The nanobody in this run covered a largely helical patch on an acetyltransferase of the GNAT family. Much of that surface was nonpolar, made of methionine, alanine, proline and leucine side chains, with a threonine and a glutamate alongside.

Target sequence: MFTVSTDPARLDVALIHQYLSQQSYWGLGMPLETLERALANSLCFGLYGPDGRQAAFARVVTDRATFAWLCDVFVLPEYQGRGLGKQLVETVMAHPDLLGVRRFMLATLDAHSLYRRFGFQDLPTPERFLEIKKQNPYGVPTGN

Starting nanobody: EVQLVESGGGLVQAGGSLRLSCVASGITIEDLVMAWYRQPPGNERDWVATILNRVIWYADSVKGRFTVSRDNAKNTLYLQMNSLEPEDTATYYCWDYLNNIWGQGTLVTVSS

Predicted starting complex, target first:
């Protein structure tokens, strides 16, 4: 039986760092210090197996009142295919501190069908949103 | 038209139990975020519990005493309230997160 917890003391920081910095397309090269700062300032969800090992992670940047940004969602490869990603997102969506926000956002490369099940939709007026996006923020060498 | 209708409230002695129901129409509550809130007399609405499929969160004040469940075939959300205390006296509401729809509420009075 897999369970989700928001207790920061349960997070396997080394595991999260290894995945984000070495395997994720959005976090390559992320310094540990950067991750630690992000974890300390976010509502974090760990998903744990019956043996206590962490299998998945999600992070919500939020003031717990008006805005939420869901990011860094992953299920470790050896745990994929078991519905754990759905379980994790269900727990995020049901969290009491997030029920009242007026805007709950995310960005995804390829998981649109998952998130649409929870009410996420394309931005109706994308022209009202602006960003500064730094390229290669962690200085990862470009490959051939 | 989306409607939520609560029932099952009433007067109960401290230590007693009640089961509240919330019947939904105009939507199918399977796979929706649904919640129970309560409003004590003269106070603001307080969150009680949230359910999305098998995921359930409870407020600390009710954890271990209240149980949320859902019957998808009847399109009905339940709140089983055990070991009731006078502080549980409130009007109880069910709420549909995505549509932001509230029921009319059902009054629970717990006498000491």

Residues are numbered sequentially along each chain, not by an antibody scheme. Nothing was measured at the bench: both the structures and the effects on binding came from computer prediction.

At the start, the binder's CDR2 lay against the target from Glu90 to Pro96, with binder Asn53 hydrogen-bonded to Glu90. Binder Val33 in CDR1 met target Met93, framework Trp47 rested on Pro96, and CDR3 reached Leu99. Each round began from the best design so far and was judged against it.

Round 1 tried Trp57Lys in CDR2. The tryptophan had hydrogen-bonded to the backbone of target Thr91 and lain across Thr91, Ala94, His95 and Pro96. The change was predicted to weaken binding. No reliable pose emerged, but a flexible, charged lysine was probably a poor cover for this mostly nonpolar stretch.

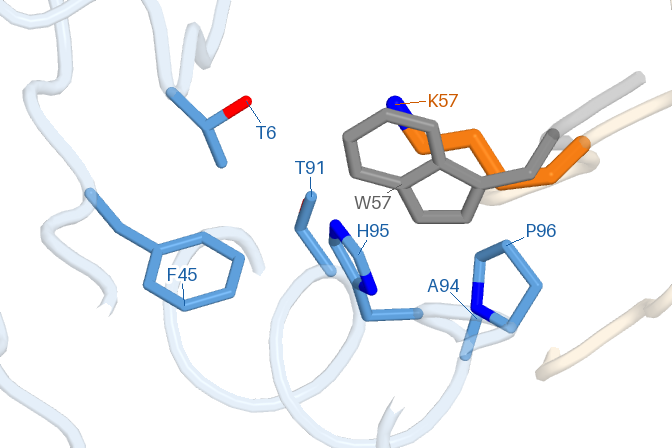
Trp57Lys beside target Thr91, Ala94, His95 and Pro96, with the old side chain in gray, the new one in orange and the target's residues in blue. Dashes in these pictures mark polar contacts in a single prediction; the text goes by what most predictions agree on, which may be fewer bonds.

Round 2 combined Thr50Trp in CDR2 with Trp95Tyr in CDR3. The threonine had touched target Ala94 and Leu99, and the tryptophan Leu99. The result was a large predicted loss, and the complex could not be modelled with confidence. Crowding at position 50 or thinner coverage of Leu99 could each have been responsible.

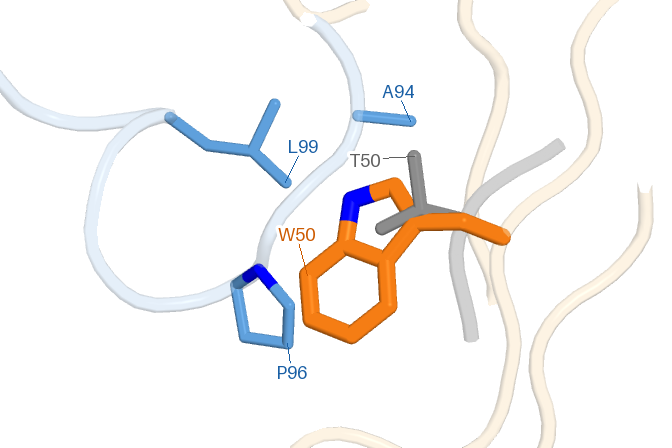
Thr50Trp with target Ala94, Pro96 and Leu99.

In round 3, Thr50Phe alone replaced the same threonine next to target Ala94 and Leu99. It was predicted to impair binding severely, again without a dependable pose. A phenyl ring suits nonpolar neighbours in principle, so the likely problem was a lack of room.

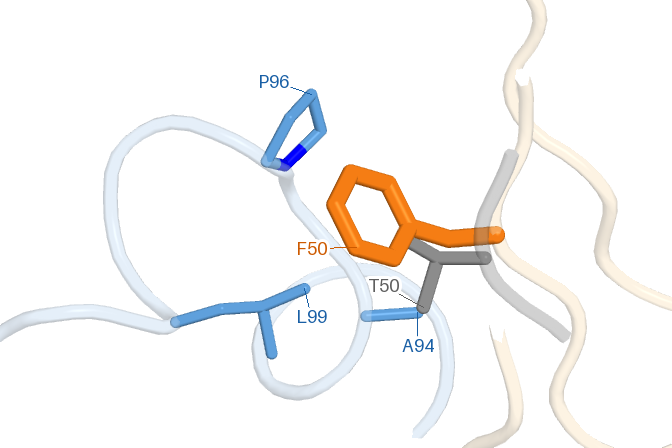
Thr50Phe with target Ala94, Pro96 and Leu99.

Round 4 paired Leu52Ala in CDR2 with Tyr97His in CDR3. The leucine had contacted target Glu90 and Phe118, while the tyrosine had leaned on Met93 and Leu99. Together they gave a large predicted loss and left the binder's placement uncertain. Both changes reduced nonpolar surface, and this round could not separate their effects.

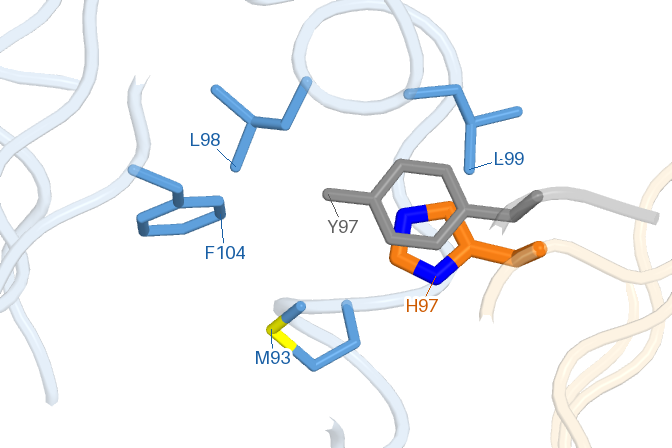
Tyr97His with target Met93, Leu98, Leu99 and Phe104.

Round 5 made the change Trp57Leu, replacing the ring that spanned target Thr91, Ala94, His95 and Pro96 and bonded to the Thr91 backbone. This was predicted to strengthen binding greatly, and it became the best design so far. The leucine touched only Thr91 and Ala94 and gave up the hydrogen bond. Elsewhere, binder Thr50 gained a hydrogen bond to the backbone of target Ala94 and binder Leu52 reached Met93, while Val33 lost its contact with Met93. A more compact side chain that was still hydrophobic may have let CDR2 settle better against the helix.

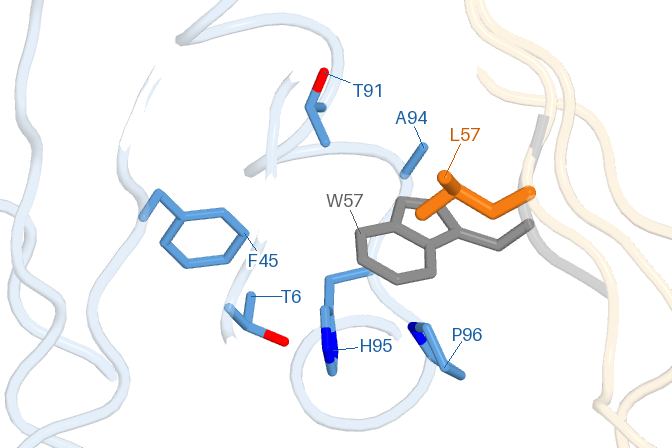
Trp57Leu with target Thr91, Ala94, His95 and Pro96.

With Leu57 carried forward, round 6 tested Leu52Trp, where the leucine now contacted target Glu90, Met93 and Phe118. Predicted binding weakened sharply, and no trustworthy pose was found. The indole was probably too bulky to fit between the loop and the helix.

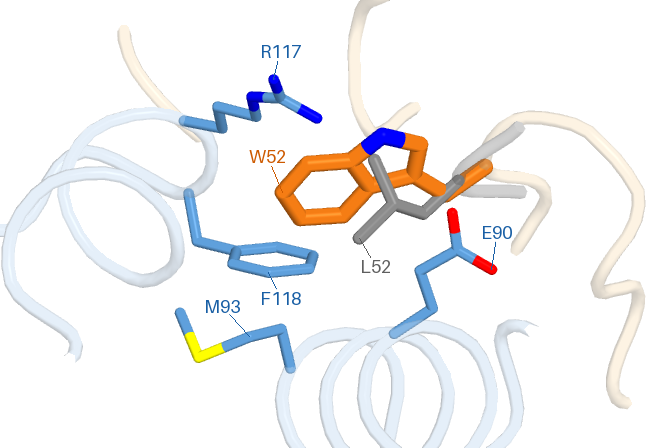
Leu52Trp with target Glu90, Met93, Arg117 and Phe118.

Round 7 applied Leu52Ala by itself to that leucine facing target Glu90, Met93 and Phe118. It brought a predicted gain and was kept. The alanine retained only the Glu90 contact, and binder Asp31 formed a salt bridge with target Arg117. Removing bulk may have eased the binder's approach. This also cast suspicion on Tyr97His in round 4, although that design still had Trp57, so the comparison was imperfect.

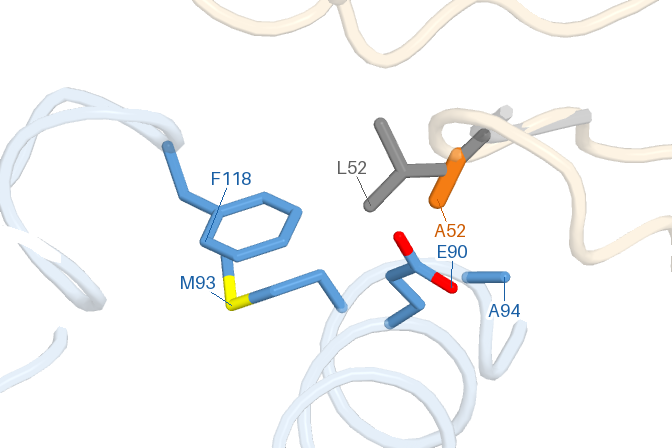
Leu52Ala with target Glu90, Met93, Ala94 and Phe118.

Round 8, on the design carrying Ala52 and Leu57, introduced Leu57Gly at the residue resting on target Thr91 and Ala94. A large predicted loss followed, with no convincing pose. Glycine offers no side chain to cover those residues and makes a backbone more flexible, so this position appeared to need some hydrophobic bulk.

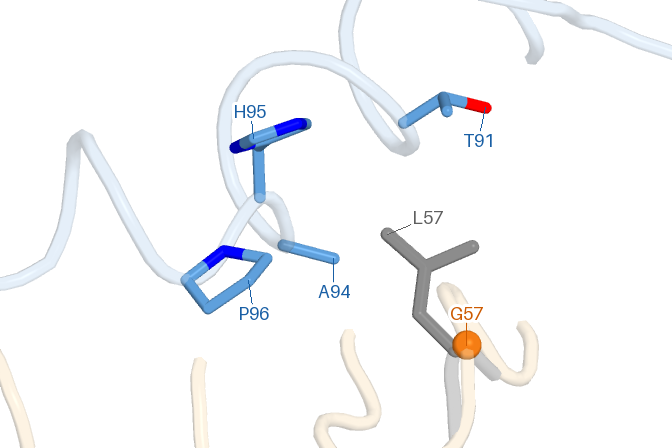
Leu57Gly laid onto the earlier design's pose, with target Thr91, Ala94, His95 and Pro96.

Round 9 changed two binder residues at the rim, with Arg54Pro in CDR2 and Leu98Lys in CDR3. The arginine had only grazed target Glu90, and the leucine had just brushed Gly119. The pair was predicted to impair binding heavily, and the binder could not be placed reliably. Such faint contacts did not explain the loss. Proline may have distorted CDR2, or the charges may have mattered, but neither change was tested alone.

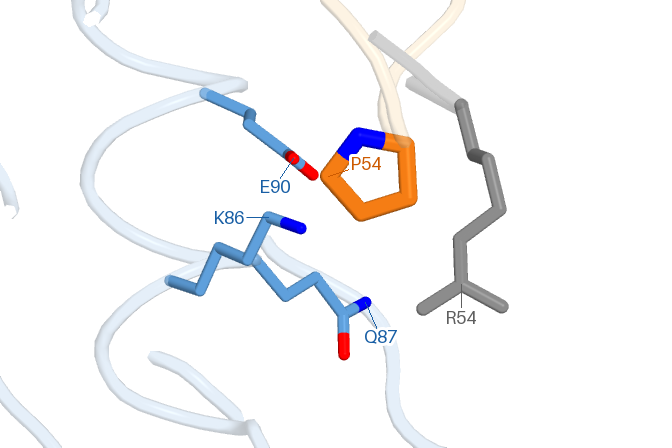
Arg54Pro laid onto the earlier design's pose, with target Lys86, Gln87 and Glu90.

Round 10 brought together Leu32Lys in CDR1 and Thr50Ser. The leucine had no consistent contact with the target, whereas the threonine bonded to the backbone of target Ala94 and touched Ala94 and Leu99. The pair was predicted to improve binding and became the best design so far. Ser50 kept the hydrogen bond and the Ala94 contact but no longer met Leu99, and Lys32 made no lasting contact. Serine preserves the hydroxyl in less space, which may have suited a tight site, though an indirect effect of the lysine could not be excluded.

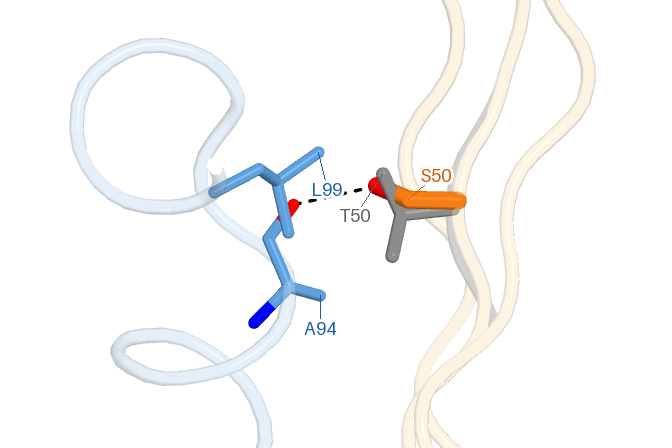
Thr50Ser with target Ala94 and Leu99.

With Lys32 and Ser50 retained, round 11 tried Ser50Arg and Tyr97Phe. The serine had been hydrogen-bonded to target Ala94, and the tyrosine had lain against Met93 and Leu99. The outcome was a large predicted loss without a credible pose. A long, charged arginine seemed the likelier cause, given how phenylalanine had fared at position 50, but removing the tyrosine's hydroxyl might also have cost something.

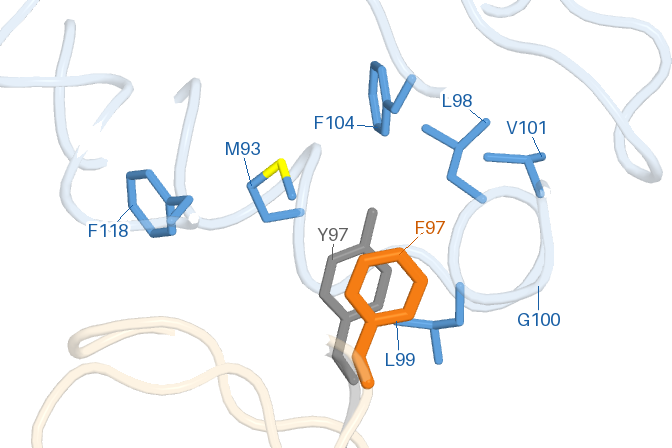
Tyr97Phe laid onto the earlier design's pose, with target Met93, Leu98, Leu99 and Phe104.

Round 12 tested Leu57Tyr, replacing the leucine on target Thr91 and Ala94. This was predicted to weaken binding. The tyrosine reproduced the original tryptophan's contacts, bonding to the Thr91 backbone and covering Thr91, Ala94, His95 and Pro96. However, binder Ser50 no longer packed against Ala94, and binder Asp31 came close to the likewise negative target Glu90. An aromatic ring here seemed to buy a wider footprint at the expense of the fit nearby.

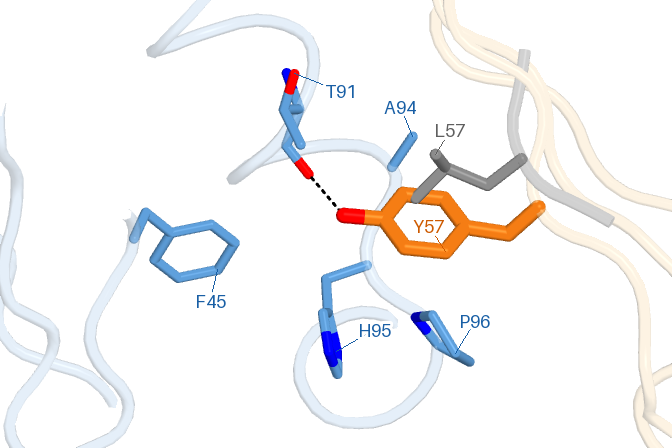
Leu57Tyr with target Phe45, Thr91, Ala94, His95 and Pro96.

Round 13 combined Val33Ile with Tyr97Glu. In the best design so far, the valine was again touching target Met93, and the tyrosine covered Met93 and Leu99. The prediction was for much weaker binding. Ile33 still met Met93, but Glu97 abandoned both of the tyrosine's partners and hydrogen-bonded to the backbone of target Gly100, which binder Trp95 now also touched. Trading an aromatic cover for a charge probably did the damage, although the isoleucine was not tested separately.

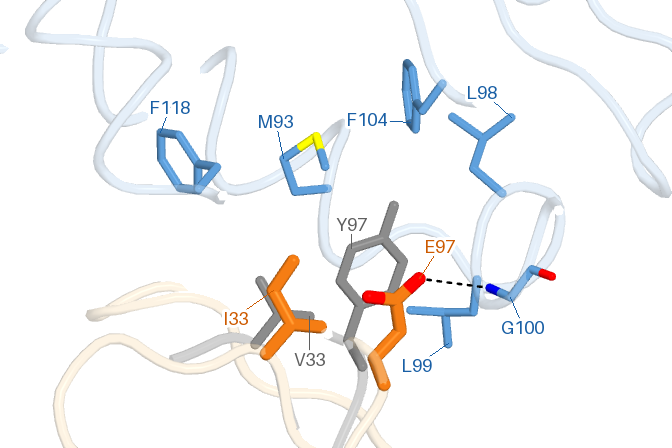
Tyr97Glu and Val33Ile with target Met93, Leu99, Gly100 and Phe118.

Round 14 made the single change Ser50Asn at the serine that touched target Ala94 and bonded to its backbone. It produced a large predicted loss and no well-defined pose. Asparagine can also donate a hydrogen bond, but its larger amide probably could not fit where the hydroxyl had sat.

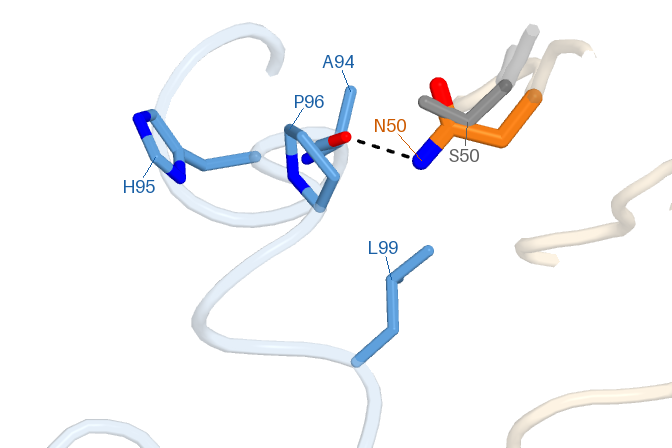
Ser50Asn with target Ala94, His95, Pro96 and Leu99.

Round 15 paired Val55Arg with Leu57Tyr, both in CDR2. The valine had rested on target Glu90 and Thr91, and the leucine on Thr91 and Ala94. The combination was predicted to impair binding severely, and its pose was unresolved. Tyr57 alone had caused a smaller loss, so the arginine probably added to it, perhaps by giving up compact packing that the nearby negative charge of Glu90 could not repay.

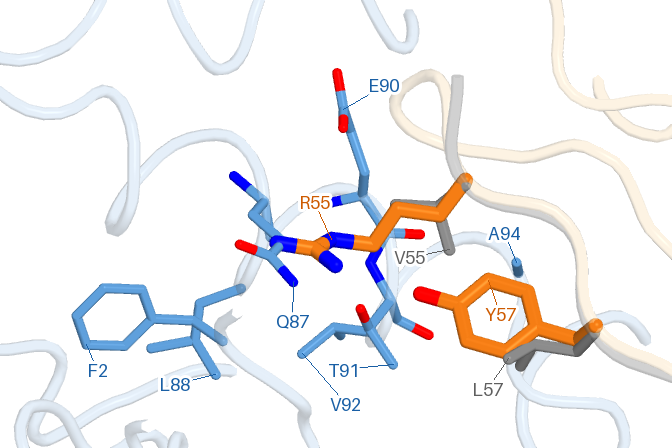
Leu57Tyr and Val55Arg laid onto the earlier design's pose, with target Gln87, Glu90, Thr91 and Ala94.

The best design overall was the one from round 10, carrying Leu32Lys, Thr50Ser, Leu52Ala and Trp57Leu. It showed a large predicted gain over the start, and its interface was modelled with confidence.

Final nanobody: EVQLVESGGGLVQAGGSLRLSCVASGITIEDKVMAWYRQPPGNERDWVASIANRVILYADSVKGRFTVSRDNAKNTLYLQMNSLEPEDTATYYCWDYLNNIWGQGTLVTVSS

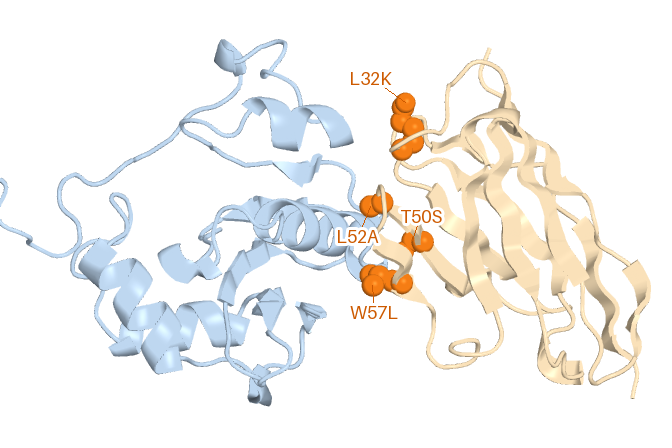
The whole final complex, with the target in pale blue, the binder in pale orange and the side chains that differ from the start as orange spheres.

For this target, the predictions favored a compact CDR2 lying against the helix that bears Glu90, Thr91 and Ala94. Binder position 50 did best with a small hydroxyl side chain bonding to the Ala94 backbone, position 52 with alanine against Glu90 and Ala94, and position 57 with a medium-sized aliphatic residue on Thr91 and Ala94. Binder Asn53 kept its hydrogen bond to Glu90, with Val55 packed beside it.

Around that core, the favored design retained nonpolar cover from binder Val33 and Tyr97 on target Met93, Trp95 and Tyr97 on Leu99, Trp47 on Pro96, and Leu98 on Gly119. Every variant that replaced Tyr97 fared badly, though always alongside a second change. The predictions argued against anything larger than threonine at 50, tryptophan at 52, aromatics, lysine or glycine at 57, and probably arginine at 55. Above all, they favored side chains sized to the available space over those that simply touched more of the target.